# Nanobody loops against a DUF433 protein

A tyrosine at the end of a helix was the only aromatic residue in the target site, and both CDR1 and CDR2 of the starting nanobody touched it. The target was a DUF433 domain-containing protein from Bacillota, possibly just one domain of it. All structures and binding effects here were computed, and none was measured.

Target sequence: MIPPIRLYLDSFYFMVGRMVIMETEKEIVDYFGRILKEYNSAVSMNTKILGNMPVMKGTRIPVSLIVACFRDGMALEEISNSYNVTLEDIEIAMNFVIKLLDFPFQN

Starting nanobody: QVQLVESGGGLVQAEGSLRLSCLVSGDIPDYYLMGWYRQAPGKQREFVARITDRGITKYADSVRGRFTISKDNSKKTLYLQMGSLQPEDTAVYYCRLISFGEYWGQGTQVTVSS

Folding the sequences together gives this model.
């Protein structure tokens, strides 16, 4: 996770902008790490298979697939049965997504 | 990555049948949601049918009983068997796969003449 994001940001800035971007990058990476730890009862990352994408813990099921299932109108029980994940774990994973989207951007 | 290529569209008489195919190139993920959508001229794209990796299906009310979604894992192919076709089924039909990302095919035209 950390090296790929930092490398991309290093590719896009000038001397002064680089210093600001690196501070923001560190804050984003630190925040993501804290939220992953907070929600690690239901969400994990697997570097071997999905390129560091969040998955339902102990599986190769992307959290983004669960989100897409909700978008397509699947109910919580239908998703649970389709992918054999508990209702509780799905709710925790959705809260993880919500928490990530609440990342505070500070000036 | 994953690419989707639809085929099997064409012109057919009302009450006729067509079978659409969607070939998945690349590695099919272990967990996914696949489906068929369609877009008629001047209308929004609408849901037709979906299937999960475990084979659980759902159909739009407008096609239930006439269309059957299926898959062949060995051929990496999603199918839509369309029967009792009506002029209202005329549309561009799209294959979609969701798993690690969301992928759409280019679409295949189905035209049902009266």

Numbering runs sequentially along each chain and follows no antibody scheme. The site combined a hydrophobic patch (target Leu50, Met53, Ile61, Pro62 and Leu65), charged residues (Arg60, Arg71, Asp72 and Glu78) and the helix end (Asn81, Ser82 and Tyr83). Each variant was built on the baseline, meaning the best design up to that point, and compared with it.

## CDR3 and the hydrophobic patch

I98D+F100P replaced Ile98, which packed on target Leu65 and Ala68, and Phe100, which rested on target Met53. Predicted binding deteriorated relative to the baseline. Pro100 still met Met53, and Asp98 formed a salt bridge with target Arg71, but it also sat near the like-charged Asp72. Binder Arg96 lost its bridge to Asp72, and binder Tyr32 its backbone hydrogen bond to target Tyr83. The new ion pair may not have repaid those losses.

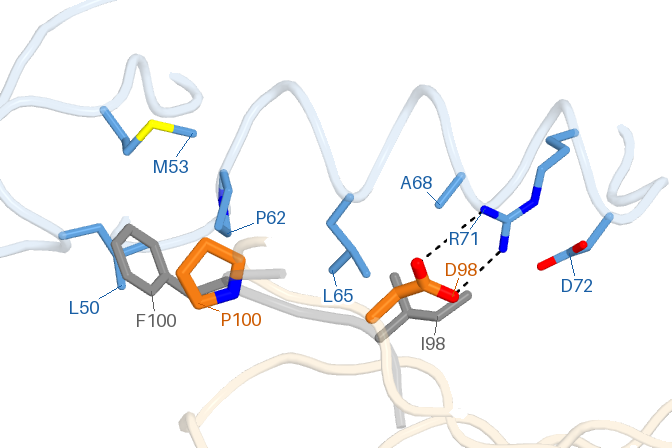
I98D+F100P near target Met53, Leu65, Arg71 and Asp72, with old side chains in gray, new ones in orange and target residues in blue. Dashes in these pictures mark polar contacts in a single prediction; the text goes by what most predictions agree on, which may be fewer bonds.

F100P+E102D again replaced the ring on target Met53, and shortened Glu102, the salt-bridge partner of target Arg71. Carrying both, the nanobody was expected to attach far less firmly. No reliable pose emerged. Aspartate might have been too short to reach Arg71, but the two changes could not be separated.

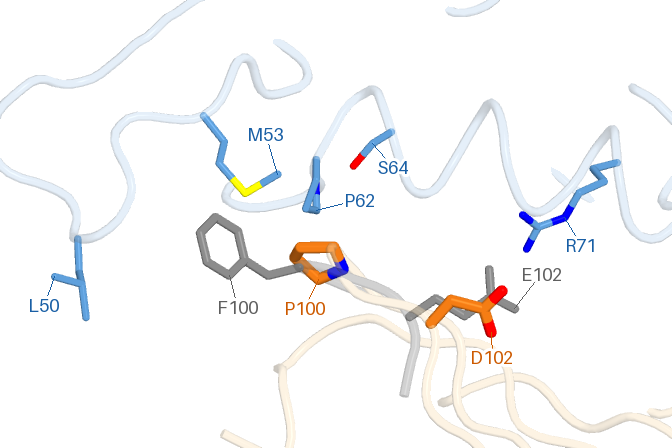
F100P+E102D beside target Met53, Pro62 and Arg71.

Y31I+E102D combined the same shortening opposite target Arg71 with a CDR1 change at Tyr31, which lay against target Arg60, Ile61 and Tyr83. Its computed binding was judged far worse, and the placement was again uncertain. E102D was common to both variants, which made it a suspect, though losing a broad aromatic surface could also have mattered.

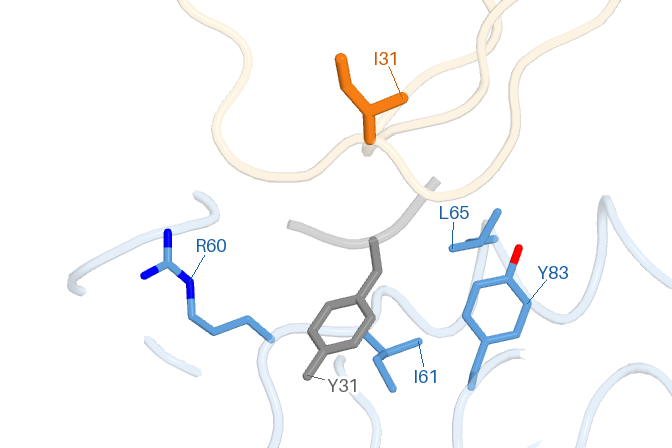
Y31I, overlaid on the baseline pose, near target Arg60, Ile61 and Tyr83.

S99V changed a serine that only grazed target Pro62, Ser64 and Leu65. Modelled binding deteriorated sharply, leaving no dependable pose. Such faint contacts did not explain the result, although a branched side chain could have crowded the loop or altered its shape.

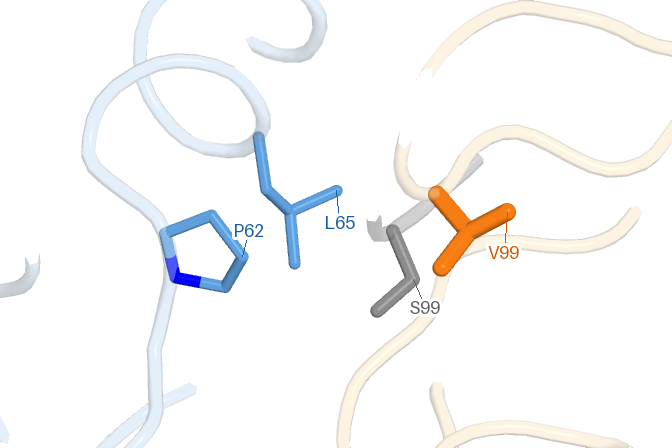
S99V next to target Pro62 and Leu65.

F100A trimmed the ring on target Met53 to a methyl group. The nanobody was predicted to attach more firmly. Ala100 touched both Met53 and Pro62, and binder Ile56 gained contact with target Asn81, while binder Ile98 left Ala68. A smaller side chain probably let the loop settle closer to the patch. This variant became the baseline.

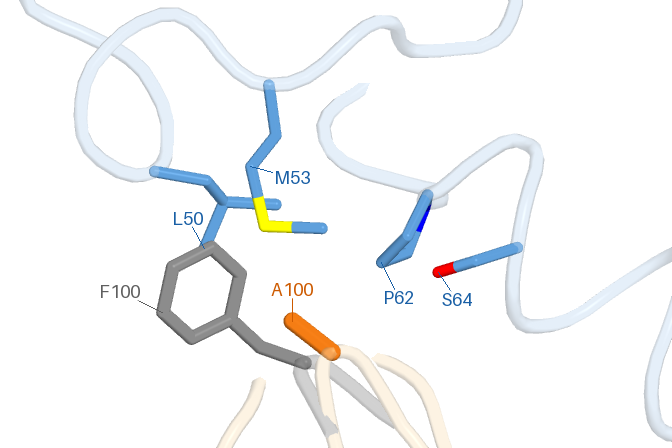
F100A among target Leu50, Met53, Pro62 and Ser64.

I98D alone replaced an isoleucine that now packed only on target Leu65. Its predicted binding was judged far worse, with no convincing pose. Placing a carboxylate between a leucine and the acidic target Asp72 was probably costly, consistent with the like-charge contact seen earlier.

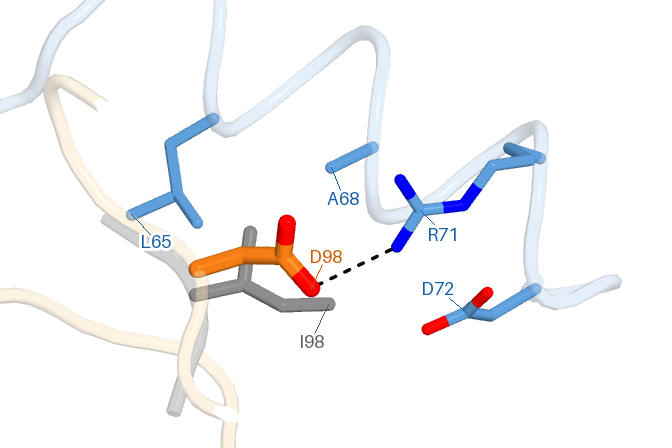
I98D facing target Leu65, Ala68, Arg71 and Asp72.

## CDR1 and CDR2 around the helix end

R54F replaced a CDR2 arginine that hydrogen-bonded to the backbone of target Asn81 and leaned on Ser82. Computed binding fell steeply. Phe54 packed on Ser82 and Tyr83 but could not make the hydrogen bond, and binder Ile98 lost target Leu65. Helix ends expose backbone carbonyls, so a donor likely suited this spot better than a ring.

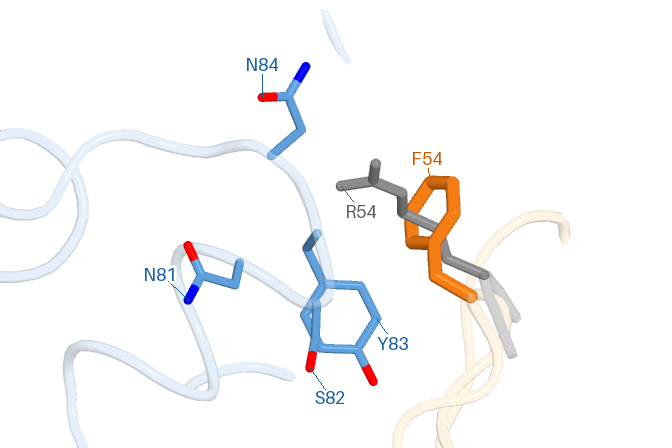
R54F beside target Asn81, Ser82, Tyr83 and Asn84.

Y31I+I98D took away the tyrosine against target Arg60, Ile61 and Tyr83, along with the isoleucine on target Leu65. The nanobody was expected to hold far less firmly, and it could not be placed with confidence. I98D had done as much alone, so little could be learned about position 31.

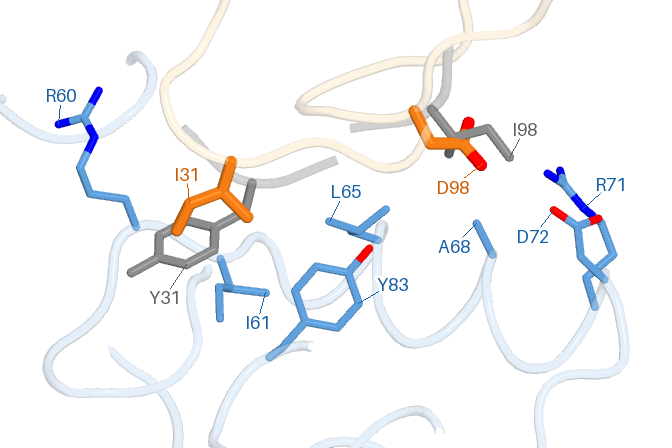
Y31I+I98D with target Arg60, Ile61, Leu65, Asp72 and Tyr83.

M34L+I98D changed Met34, which had no consistent target contact, and again replaced the isoleucine on target Leu65. Modelled binding was judged far worse, without a trustworthy pose. Asp98 was a sufficient explanation, and Leu34 evidently did not compensate for it.

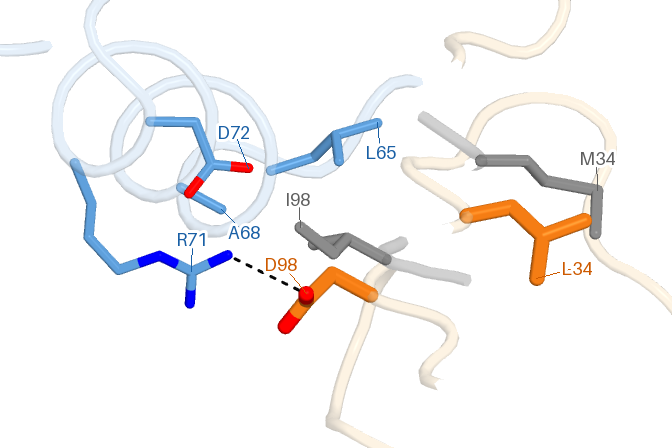
I98D+M34L, shown with target Leu65, Ala68, Arg71 and Asp72.

T57P+A100P put prolines in place of Thr57, which made no lasting target contact, and Ala100, which touched target Met53 and Pro62. Predicted binding declined. Pro100 kept those contacts and Pro57 added none, but binder Ile56 came away from target Asn81 and Ser82. Proline restricts the backbone, so Pro57 may have displaced its neighbor, although it was never tried alone.

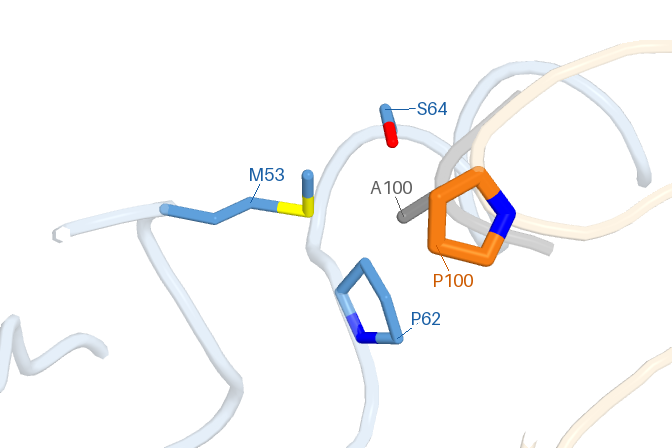
A100P against target Met53, Pro62 and Ser64.

P29D+A100P replaced Pro29, which had no steady target partner, and the alanine on target Met53 and Pro62. With these changes, the nanobody was predicted to attach more firmly. Pro100 packed on target Leu50 and Met53, while Asp29 made no stable contact. Binder Tyr31 left target Arg60, Ile61 and Tyr83, whereas binder Tyr32 gained packing on Ile61 and Pro62 and a hydrogen bond to the Arg60 backbone.

Removing Pro29 may have freed CDR1 to rearrange, but neither change could take sole credit. Both were carried into the new baseline.

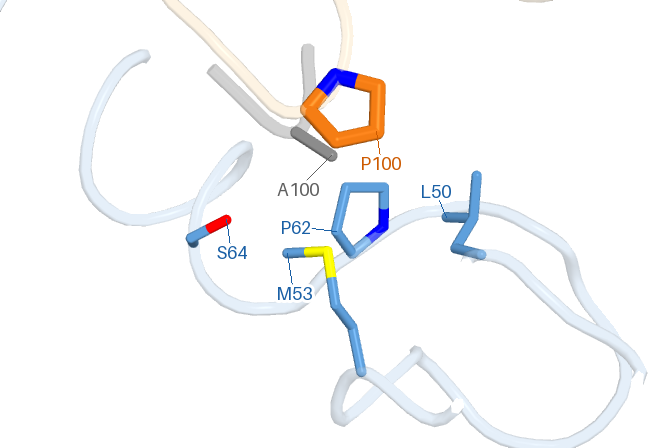
A100P with target Leu50, Met53, Pro62 and Ser64.

R50F+T52D changed two CDR2 residues. Arg50 packed on target Met74 and formed a salt bridge with Glu78, while Thr52 rested on target Ser82. The pair's computed binding was judged far worse, and no credible pose was found. Removing a positive charge and adding a negative one near Glu78 was a plausible cause, though their separate effects were unknown.

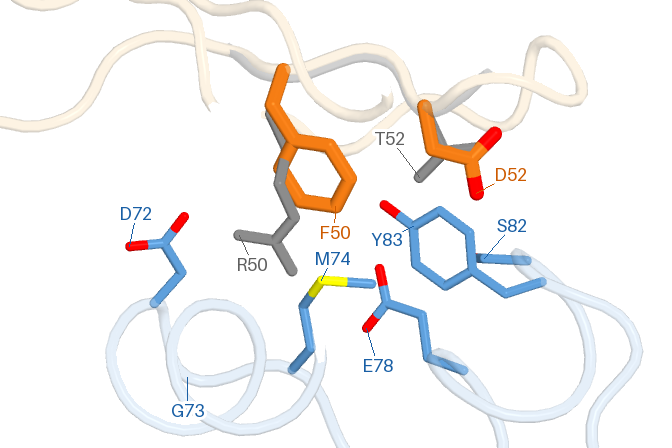
R50F+T52D, overlaid on the baseline pose, near target Met74, Glu78, Ser82 and Tyr83.

## The Arg60 loop and the neighboring helices

Y32R replaced the tyrosine that hydrogen-bonded to the backbone of target Arg60, packed on Ile61, Pro62 and Leu65, and made a backbone hydrogen bond to Tyr83. Modelled binding deteriorated greatly. Arg32 retained only the bond to Tyr83. A flexible, charged chain was probably a poor substitute for a ring on this nonpolar surface.

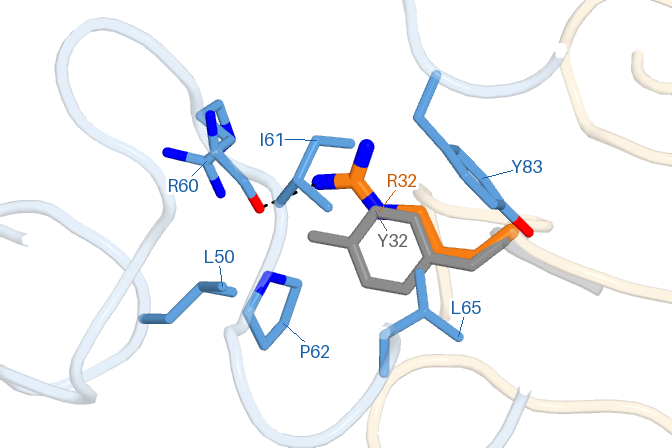
Y32R among target Arg60, Ile61, Pro62, Leu65 and Tyr83.

P100Y put a ring in place of the proline on target Leu50 and Met53. The nanobody was expected to attach far less firmly. Tyr100 kept that packing, added target Pro62 and hydrogen-bonded to the Arg60 backbone, but binder Tyr32 lost its own bond there and its contact with Ile61. Binder Asp29 also took over the Arg60 salt bridge from Asp30. The bulky ring seemed to compete with Tyr32, which fitted the earlier predicted gain from removing Phe100.

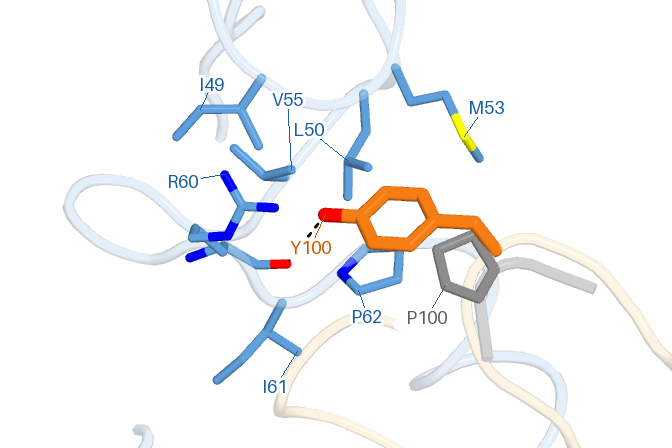
P100Y near target Leu50, Met53, Arg60, Ile61 and Pro62.

Y32G removed the side chain spanning target Arg60, Ile61, Pro62 and Leu65. Its predicted binding was judged far worse. Gly32 merely brushed Leu65 and Tyr83, with both hydrogen bonds gone. Binder Asp29 gained a salt bridge to target Arg60, and binder Ile98 packed on Leu65 and Ala68, apparently without making up the loss. Together with Y32R, this suggested that the tyrosine side chain was an anchor.

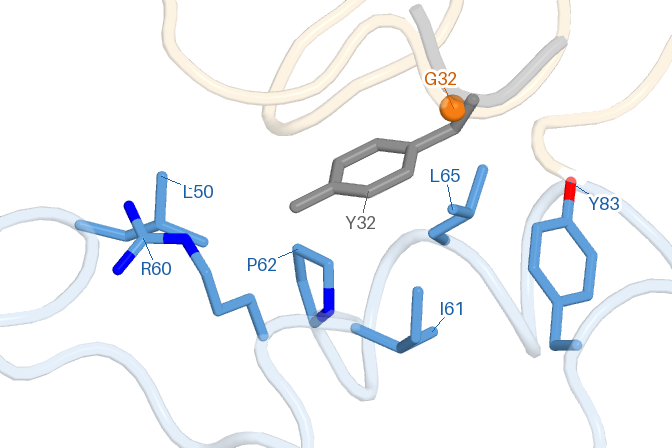
Y32G opposite target Arg60, Ile61, Pro62, Leu65 and Tyr83.

T52L enlarged the threonine resting on target Ser82. Computed binding dropped substantially. Leu52 only skimmed target Met74, Ser82 and Tyr83, and binder Ile56 lost target Asn81. Leucine probably fitted poorly where the compact threonine had let CDR2 lie against the helix.

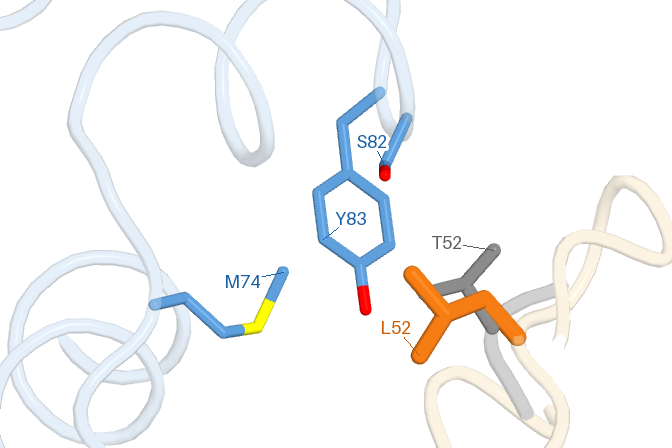
T52L beside target Met74, Ser82 and Tyr83.

R50W+P100M replaced the arginine on target Met74 and Glu78 and the proline on target Leu50 and Met53. The nanobody was predicted to hold far less firmly. Both new residues packed on the same partners, but Trp50 could not form the salt bridge. As with Tyr100, binder Tyr32 lost target Arg60 and Ile61, and Asp29 replaced Asp30 at Arg60. Lost charge pairing and extra bulk at position 100 could both have contributed.

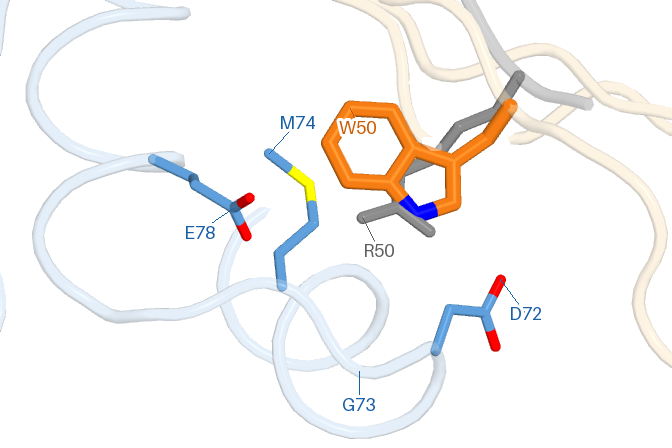
R50W facing target Asp72, Gly73, Met74 and Glu78.

## The whole interface

The best design overall carried P29D+F100P relative to the start, reached by way of Ala100. Its predicted binding was far better than the starting nanobody's, and its modelled interface was moderately confident.

Final nanobody: QVQLVESGGGLVQAEGSLRLSCLVSGDIDDYYLMGWYRQAPGKQREFVARITDRGITKYADSVRGRFTISKDNSKKTLYLQMGSLQPEDTAVYYCRLISPGEYWGQGTQVTVSS

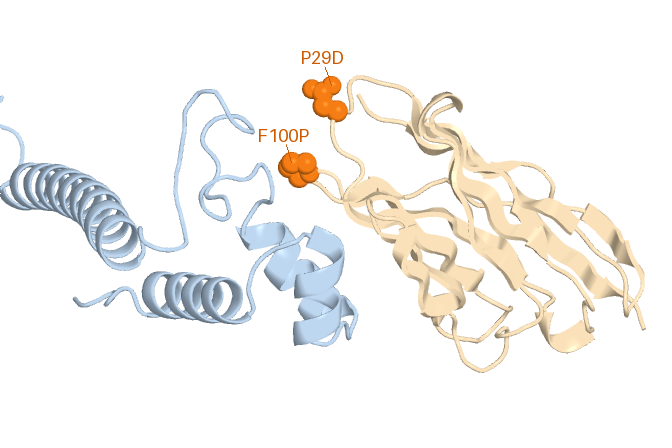
The final complex, with the target in pale blue, the binder in pale orange and the side chains changed by P29D+F100P as orange spheres.

The predictions favored a tyrosine at binder position 32, covering target Ile61, Pro62 and Leu65 and hydrogen-bonding to the Arg60 backbone. Beside it, they favored a compact residue at 100 on target Met53, either alanine or, together with Asp29, proline. At the helix end they preferred a hydrogen-bond donor at 54 for the Asn81 backbone and a small threonine at 52 on Ser82, with Ile56 packed alongside.

The favored design also kept salt bridges from binder Asp30 to target Arg60, Arg50 to Glu78, Arg96 to Asp72 and Glu102 to Arg71, though none was tested in isolation. The clearest things to avoid were aspartate at 98, valine at 99, a ring at 100, leucine at 52, phenylalanine at 54 and the loss of Tyr32. Added contacts were no guarantee of better predicted binding when they displaced existing ones.